# Substitutions in a minibinder against methionine–tRNA ligase

The target is a methionine–tRNA ligase from the TACK group of archaea, or possibly one domain of it. Its site combines strands and loops bearing charged and hydrophobic side chains. The binder is a helical protein of 68 residues. Every structure and binding effect described here is computed, not measured.

Target sequence: MTQVTYDDFAKLDLRIAKIMQVEKIPGKSRIVKGVIDLGAEKREVIIGGAEYYPPEELVGRKVIVIANLEPRKIAGIESNAMLLAADLNDKPYWLTVNEDVPVGTKIK

Starting binder: GEDERAAFKFIQDVSAGKIDKPLQFLLDNGMDLDVVKAALKVVESSPLTDQDQKLIVIAIIEDIEEAQ

Here is the predicted structure of the unmutated complex.
Amino acid sequence: MTQVTYDDFAKLDLRIAKIMQVEKIPGKSRIVKGVIDLGAEKREVIIGGAEYYPPEELVGRKVIVIANLEPRKIAGIESNAMLLAADLNDKPYWLTVNEDVPVGTKIK
Amino acid sequence: GEDERAAFKFIQDVSAGKIDKPLQFLLDNGMDLDVVKAALKVVESSPLTDQDQKLIVIAIIEDIEEAQ
Repeated sequence: MTQVTYDDFAKLDLRIAKIMQVEKIPGKSRIVKGVIDLGAEKREVIIGGAEYYPPEELVGRKVIVIANLEPRKIAGIESNAMLLAADLNDKPYWLTVNEDVPVGTKIK
Repeated sequence: GEDERAAFKFIQDVSAGKIDKPLQFLLDNGMDLDVVKAALKVVESSPLTDQDQKLIVIAIIEDIEEAQ
């Protein structure tokens, strides 16, 4: 089991975000393109689990994201952020908070 | 087999950002799409695959399925 230092953890930019828009990607049924509000900016992300969640169930959700990933192309779309999820039986369960916490709030 | 090793090499290269257009690369190199898709599904289902790599793999599986 690989251990991490607190400094390694502190490098992660983890925030509360809100899914503002969801758009289907042509030819893709398991992933969608989302626009998330990070508070100071909005970003495009790829969201998995689209076979389990129609777009109307995703829009408006508050989620936890890592906002400082190195860019990667997924389905031809550049992405540098990712929603955090519990992955149980191949279905993502996105992390959130139970209280009304502002978009852009840092996770520590 | 040789085809399976080539498929996993492809998966490593696409995950490292070395291949810009994965489906076109497979077609240009005459790779067996059924073998590649099977390898992609193994990677997708592995508990060791990180979520970012899983999304990349899913996108390519669906590219192959659309081409078939």

Each mutant is compared with the parent sequence, meaning the best design up to that point.

## The Arg72–Ile74 strand and binder helix 1

The first mutant changes isoleucine 56 to methionine in binder helix 4, where the isoleucine rests against target Ile74. The predicted effect is strongly positive, and this becomes the parent sequence. Met56 only grazes target Lys73 and Ile74. Elsewhere, binder Asp50 meets target Met82 and takes over from binder Asp52 in pairing with target Arg72, while binder Gln51 gains a hydrogen bond to target Asp87. The benefit may come from this wider adjustment.

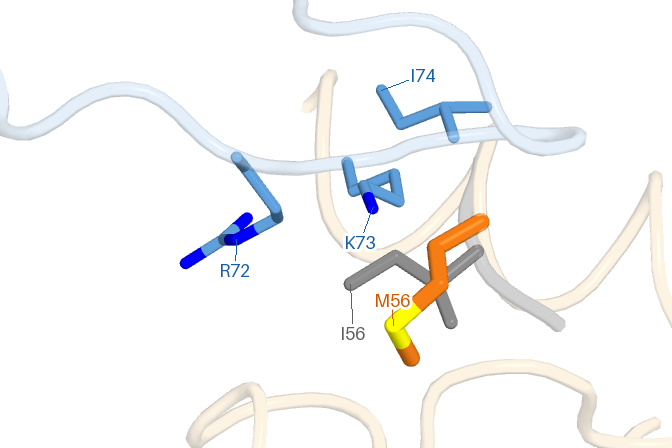
Isoleucine 56 (gray) to methionine (orange), with target Arg72, Lys73 and Ile74 in blue. Here and below, any dashes link polar atoms that lie close in one sampled model; only those that persist from model to model count as bonds in the text.

Aspartate 3 to tyrosine alters a helix 1 residue with no lasting target contact. The substitution is predicted to be helpful and is kept. Tyr3 also stays off the target, although binder Ser15 and Ser45 gain hydrogen bonds to target Arg72 and Asp90, respectively, and binder Met56 settles against Arg72. The effect is presumably indirect.

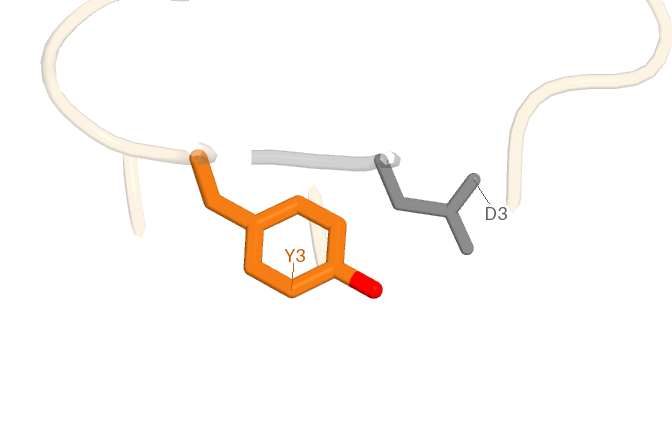
Aspartate 3 to tyrosine, with the old binder overlaid on the new pose and no target residue nearby.

Aspartate 52 to asparagine neutralizes a side chain that, in the current parent sequence, touches target Ile74 and Met82 and again forms a salt bridge with Arg72. This is predicted to destabilize the complex. Asn52 still touches Arg72 and Met82 but loses Ile74 and the salt bridge, suggesting that similar shape cannot replace the charge.

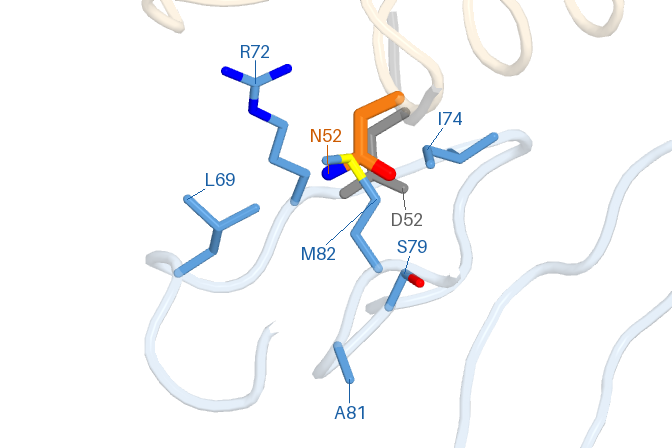
Aspartate 52 to asparagine, beside target Arg72, Ile74 and Met82.

## Around the Lys28–Arg30 loop and Arg72

Glutamate 62 to serine shortens a residue that lies against target Lys28 and Arg30 and hydrogen-bonds to the Ser29 side chain and the backbone of Ser29 and Arg30. The change is expected to hurt. Ser62 keeps Lys28 but bonds to the target Gly27 backbone instead, probably being too short to reproduce the glutamate's network.

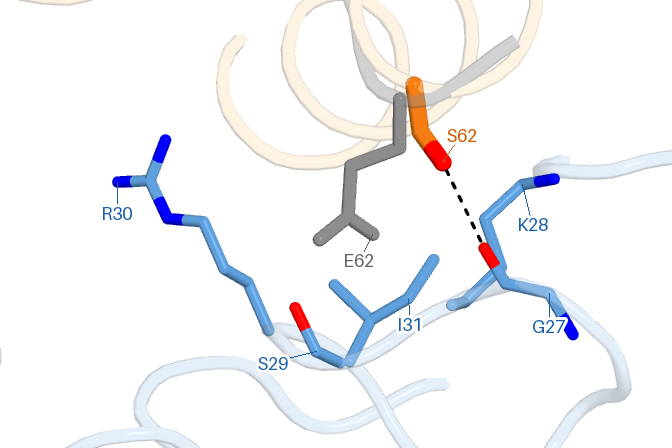
Glutamate 62 to serine, with target Gly27 through Ile31.

Aspartate 52 to tyrosine puts an aromatic ring in place of the acid paired with target Arg72. The predicted effect is negative. Tyr52 retains the packing and reaches target Leu69, and binder Lys54 pairs with target Asp90, but these gains apparently do not repay the lost salt bridge to Arg72.

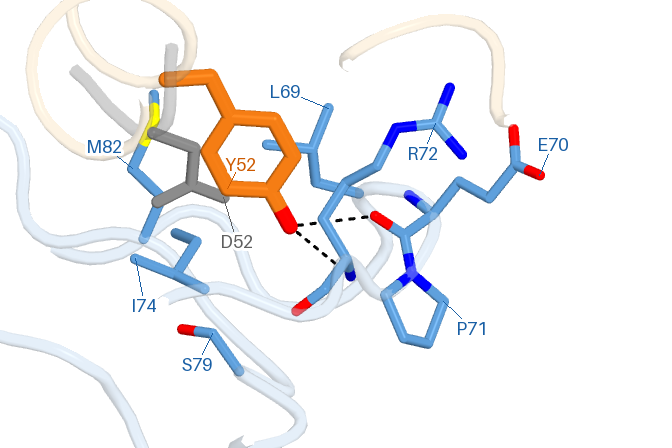
Aspartate 52 to tyrosine, among target Leu69, Arg72, Ile74 and Met82.

Glutamate 62 to glutamine preserves the length of the side chain bonded to target Ser29 and Arg30 while removing its charge. This mutant is predicted to be harmful. Gln62 keeps the bonds to Ser29 but loses the one to the Arg30 backbone. A carboxylate, which accepts hydrogen bonds on both oxygens, likely suits the loop's backbone NH groups better than an amide does.

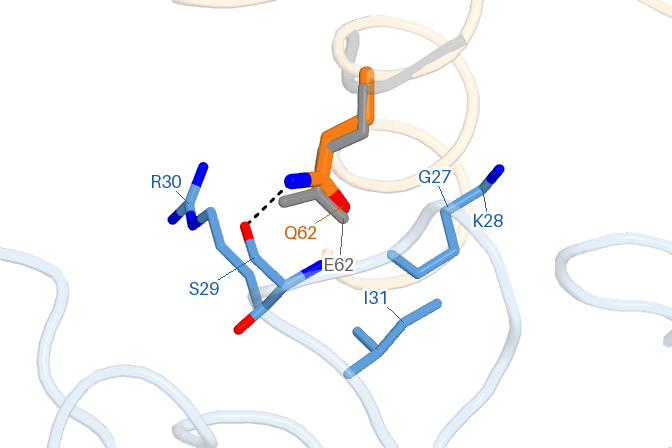
Glutamate 62 to glutamine, near target Lys28, Ser29 and Arg30.

Isoleucine 58 to glutamine introduces a polar group where the binder leans on target Arg30 and Ile31. It is predicted to be highly damaging. Gln58 retains Arg30 but not Ile31, and binder Glu62, a helical turn away, loses its hold on Arg30. Hydrophobic packing here may help position that neighbor.

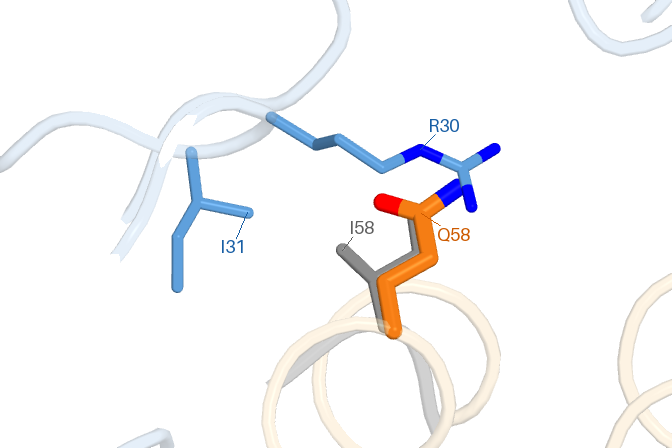
Isoleucine 58 to glutamine, with target Arg30 and Ile31.

Glutamate 62 to isoleucine exchanges the hydrogen-bonding partner of target Ser29 and Arg30 for a branched hydrocarbon. The predicted effect is strongly negative. The mutant cannot be placed reliably on the target, so its contacts are unknown, but isoleucine's inability to form side-chain hydrogen bonds is a plausible cause.

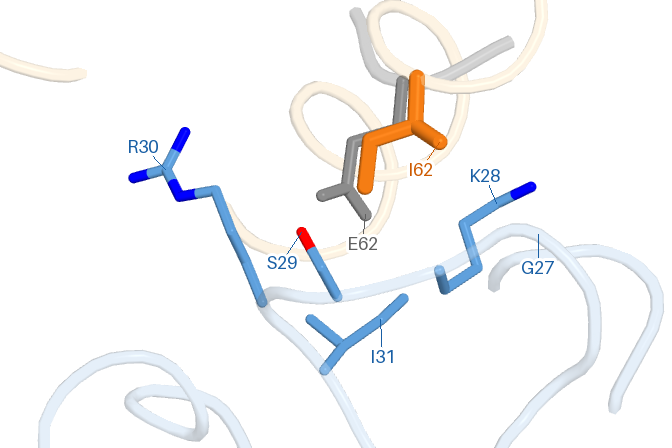
Glutamate 62 to isoleucine, overlaid on the earlier design's pose beside target Gly27 through Ile31.

## The surface around Met82, Asp87 and Ile31

Glutamine 51 to valine replaces a residue that touches target Met82 and hydrogen-bonds to Asp87. The substitution is predicted to destabilize the complex greatly. Val51 still meets Met82, but the hydrogen bond disappears, as does the packing of binder Asp50 against Met82 and binder Lys54 against Asp87. The amide seems to organize this patch.

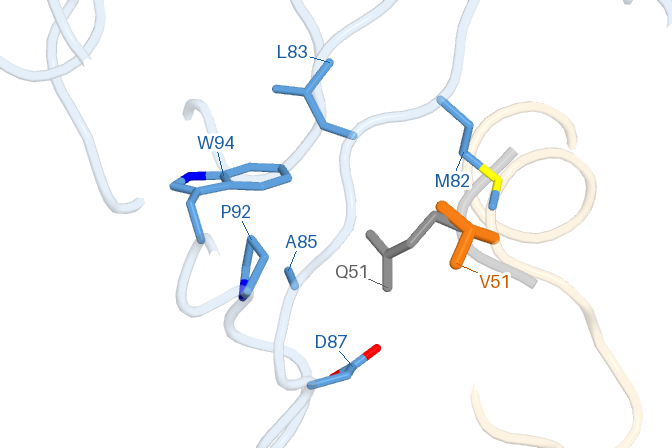
Glutamine 51 to valine, near target Met82, Asp87 and Trp94.

Glutamine 51 to histidine offers the same target partners, Met82 and Asp87, a polar ring. This is expected to hurt considerably. His51 touches Met82 without bonding to Asp87, and the same neighboring packing is lost as with valine. Polarity alone appears insufficient without glutamine's reach and geometry.

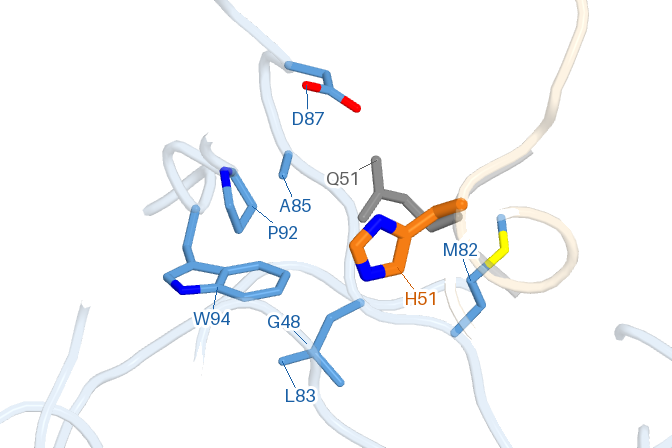
Glutamine 51 to histidine, with target Met82, Ala85, Asp87 and Trp94.

Aspartate 52 to methionine places a flexible nonpolar chain where the acid contacts target Arg72, Ile74 and Met82. The change is predicted to be damaging. Met52 gains target Leu69 but gives up Ile74 and the salt bridge. Asparagine, tyrosine and methionine all lack the negative charge, which is their likeliest shared shortcoming.

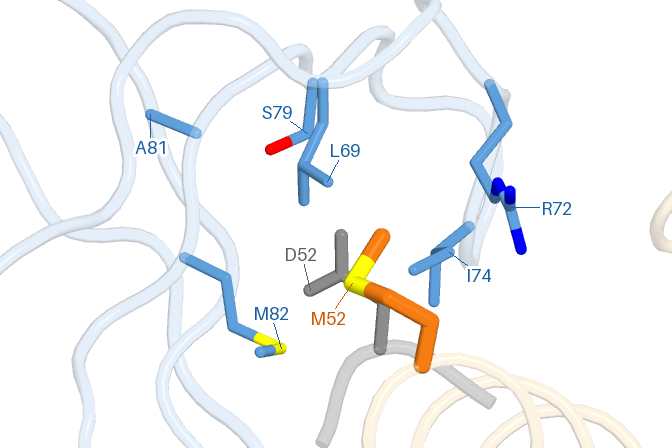
Aspartate 52 to methionine, beside target Leu69, Arg72, Ile74 and Met82.

Isoleucine 58 to aspartate brings a negative charge to the position resting on target Arg30 and Ile31. It is predicted to be very harmful. Asp58 forms a salt bridge with Arg30, but binder Glu44 loses its own to that arginine, and the hydrogen bonds from binder Ser15 and Ser45 vanish. As with glutamine, Ile31 contact is lost, pointing to a need for nonpolar bulk.

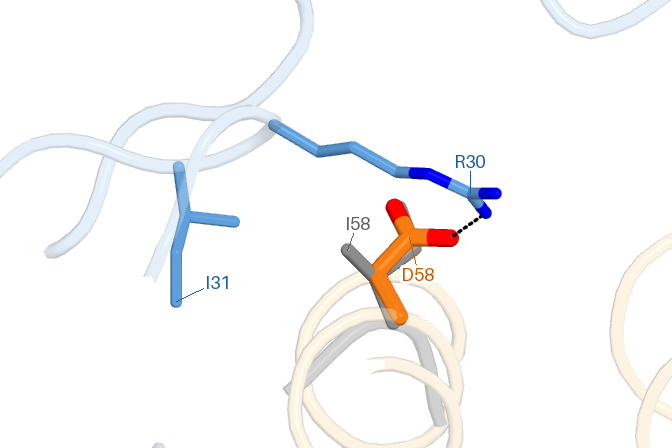
Isoleucine 58 to aspartate, next to target Arg30 and Ile31.

Leucine 55 to alanine trims a side chain nestled among target Ile31, Ile46, Ile47 and Ile74. The substitution is predicted to be advantageous and joins the parent sequence. Ala55 touches only Ile74, while binder Gln51 gains contact with target Ala85 and Trp94, and binder Glu44 no longer sits near the like-charged target Asp90. The smaller residue may let the helix seat more favorably.

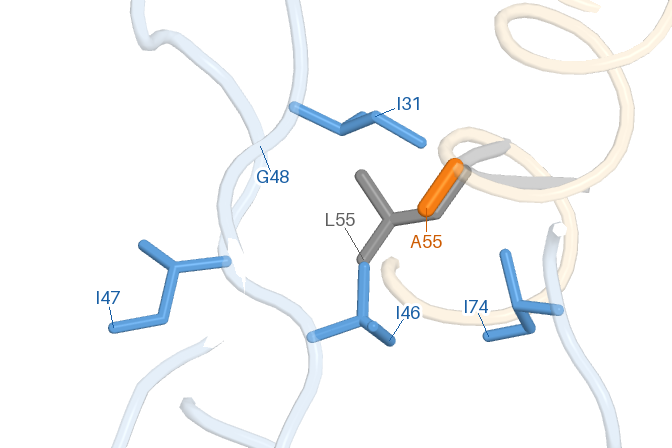
Leucine 55 to alanine, among target Ile31, Ile46, Ile47 and Ile74.

## The Lys28 edge and binder helices 1 and 2

Aspartate 63 to alanine removes the acid that forms a salt bridge with target Lys28. A large negative effect is predicted. No dependable model of the complex emerges, so the idea that this charge pair anchors the end of helix 4 remains an inference.

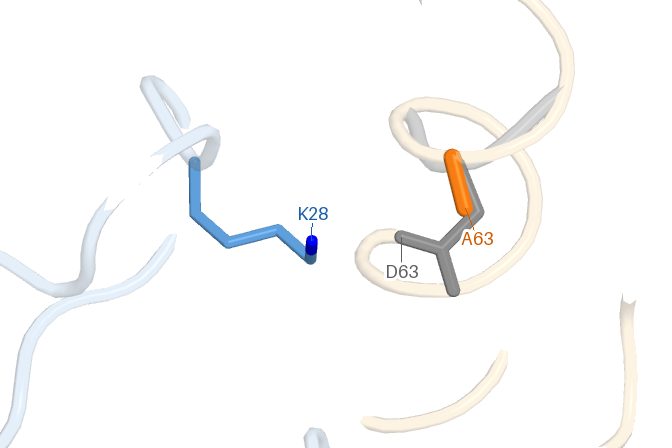
Aspartate 63 to alanine, superimposed on the earlier design's pose with target Lys28.

Lysine 9 to arginine conserves the charge of a helix 1 residue that has no persistent target partner. The change is predicted to be tolerated, with essentially no effect, and the parent sequence keeps lysine. Arg9 finds no partner either, consistent with the neutral outcome.

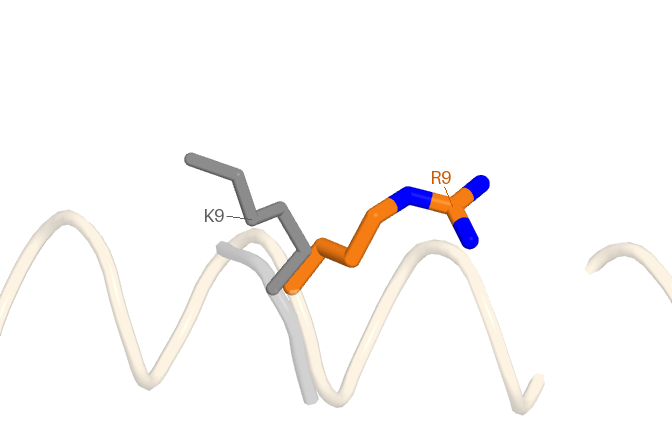
Lysine 9 to arginine, with no target residue close enough to show.

Leucine 23 to phenylalanine enlarges a helix 2 residue that does not consistently touch the target. It is predicted to stabilize the complex and is retained. Phe23 likewise makes no lasting contact, so the interface contacts do not explain the gain.

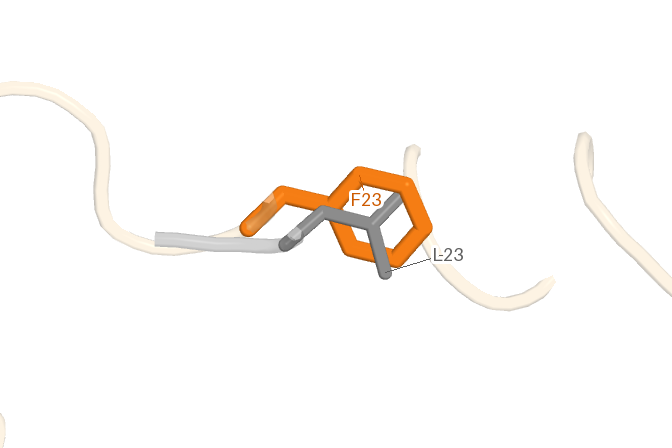
Leucine 23 to phenylalanine, with no target residue in range.

## The whole interface

The best design carries aspartate 3 to tyrosine, leucine 23 to phenylalanine, leucine 55 to alanine and isoleucine 56 to methionine. Together they are predicted to be highly advantageous relative to the start, and the interface is modelled with confidence.

Final binder: GEYERAAFKFIQDVSAGKIDKPFQFLLDNGMDLDVVKAALKVVESSPLTDQDQKAMVIAIIEDIEEAQ

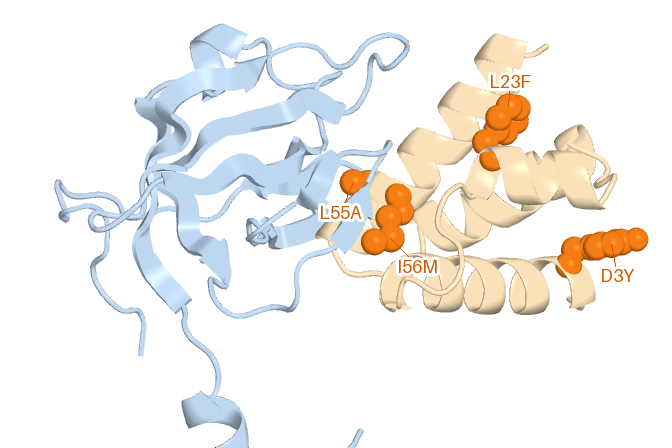
The final complex, with the target pale blue, the binder pale orange and the substituted side chains as orange spheres.

The predictions favor an interface carried by binder helix 4, with acids at three positions: Asp52 for target Arg72, Glu62 for target Ser29 and the Arg30 backbone, and Asp63 for target Lys28. They also favor glutamine at 51 to bond with target Asp87, and hydrophobic isoleucine at 58 against target Arg30 and Ile31. Facing target Ile74, small alanine at 55 and flexible methionine at 56 are preferred. Aromatic residues at binder positions 3 and 23 are expected to help, for unclear reasons.

The changes to avoid, on these predictions, are neutralizing those acids, making position 58 polar or charged, and giving up the hydrogen bond at 51. An added contact or salt bridge is not expected to help if it costs one of these interactions.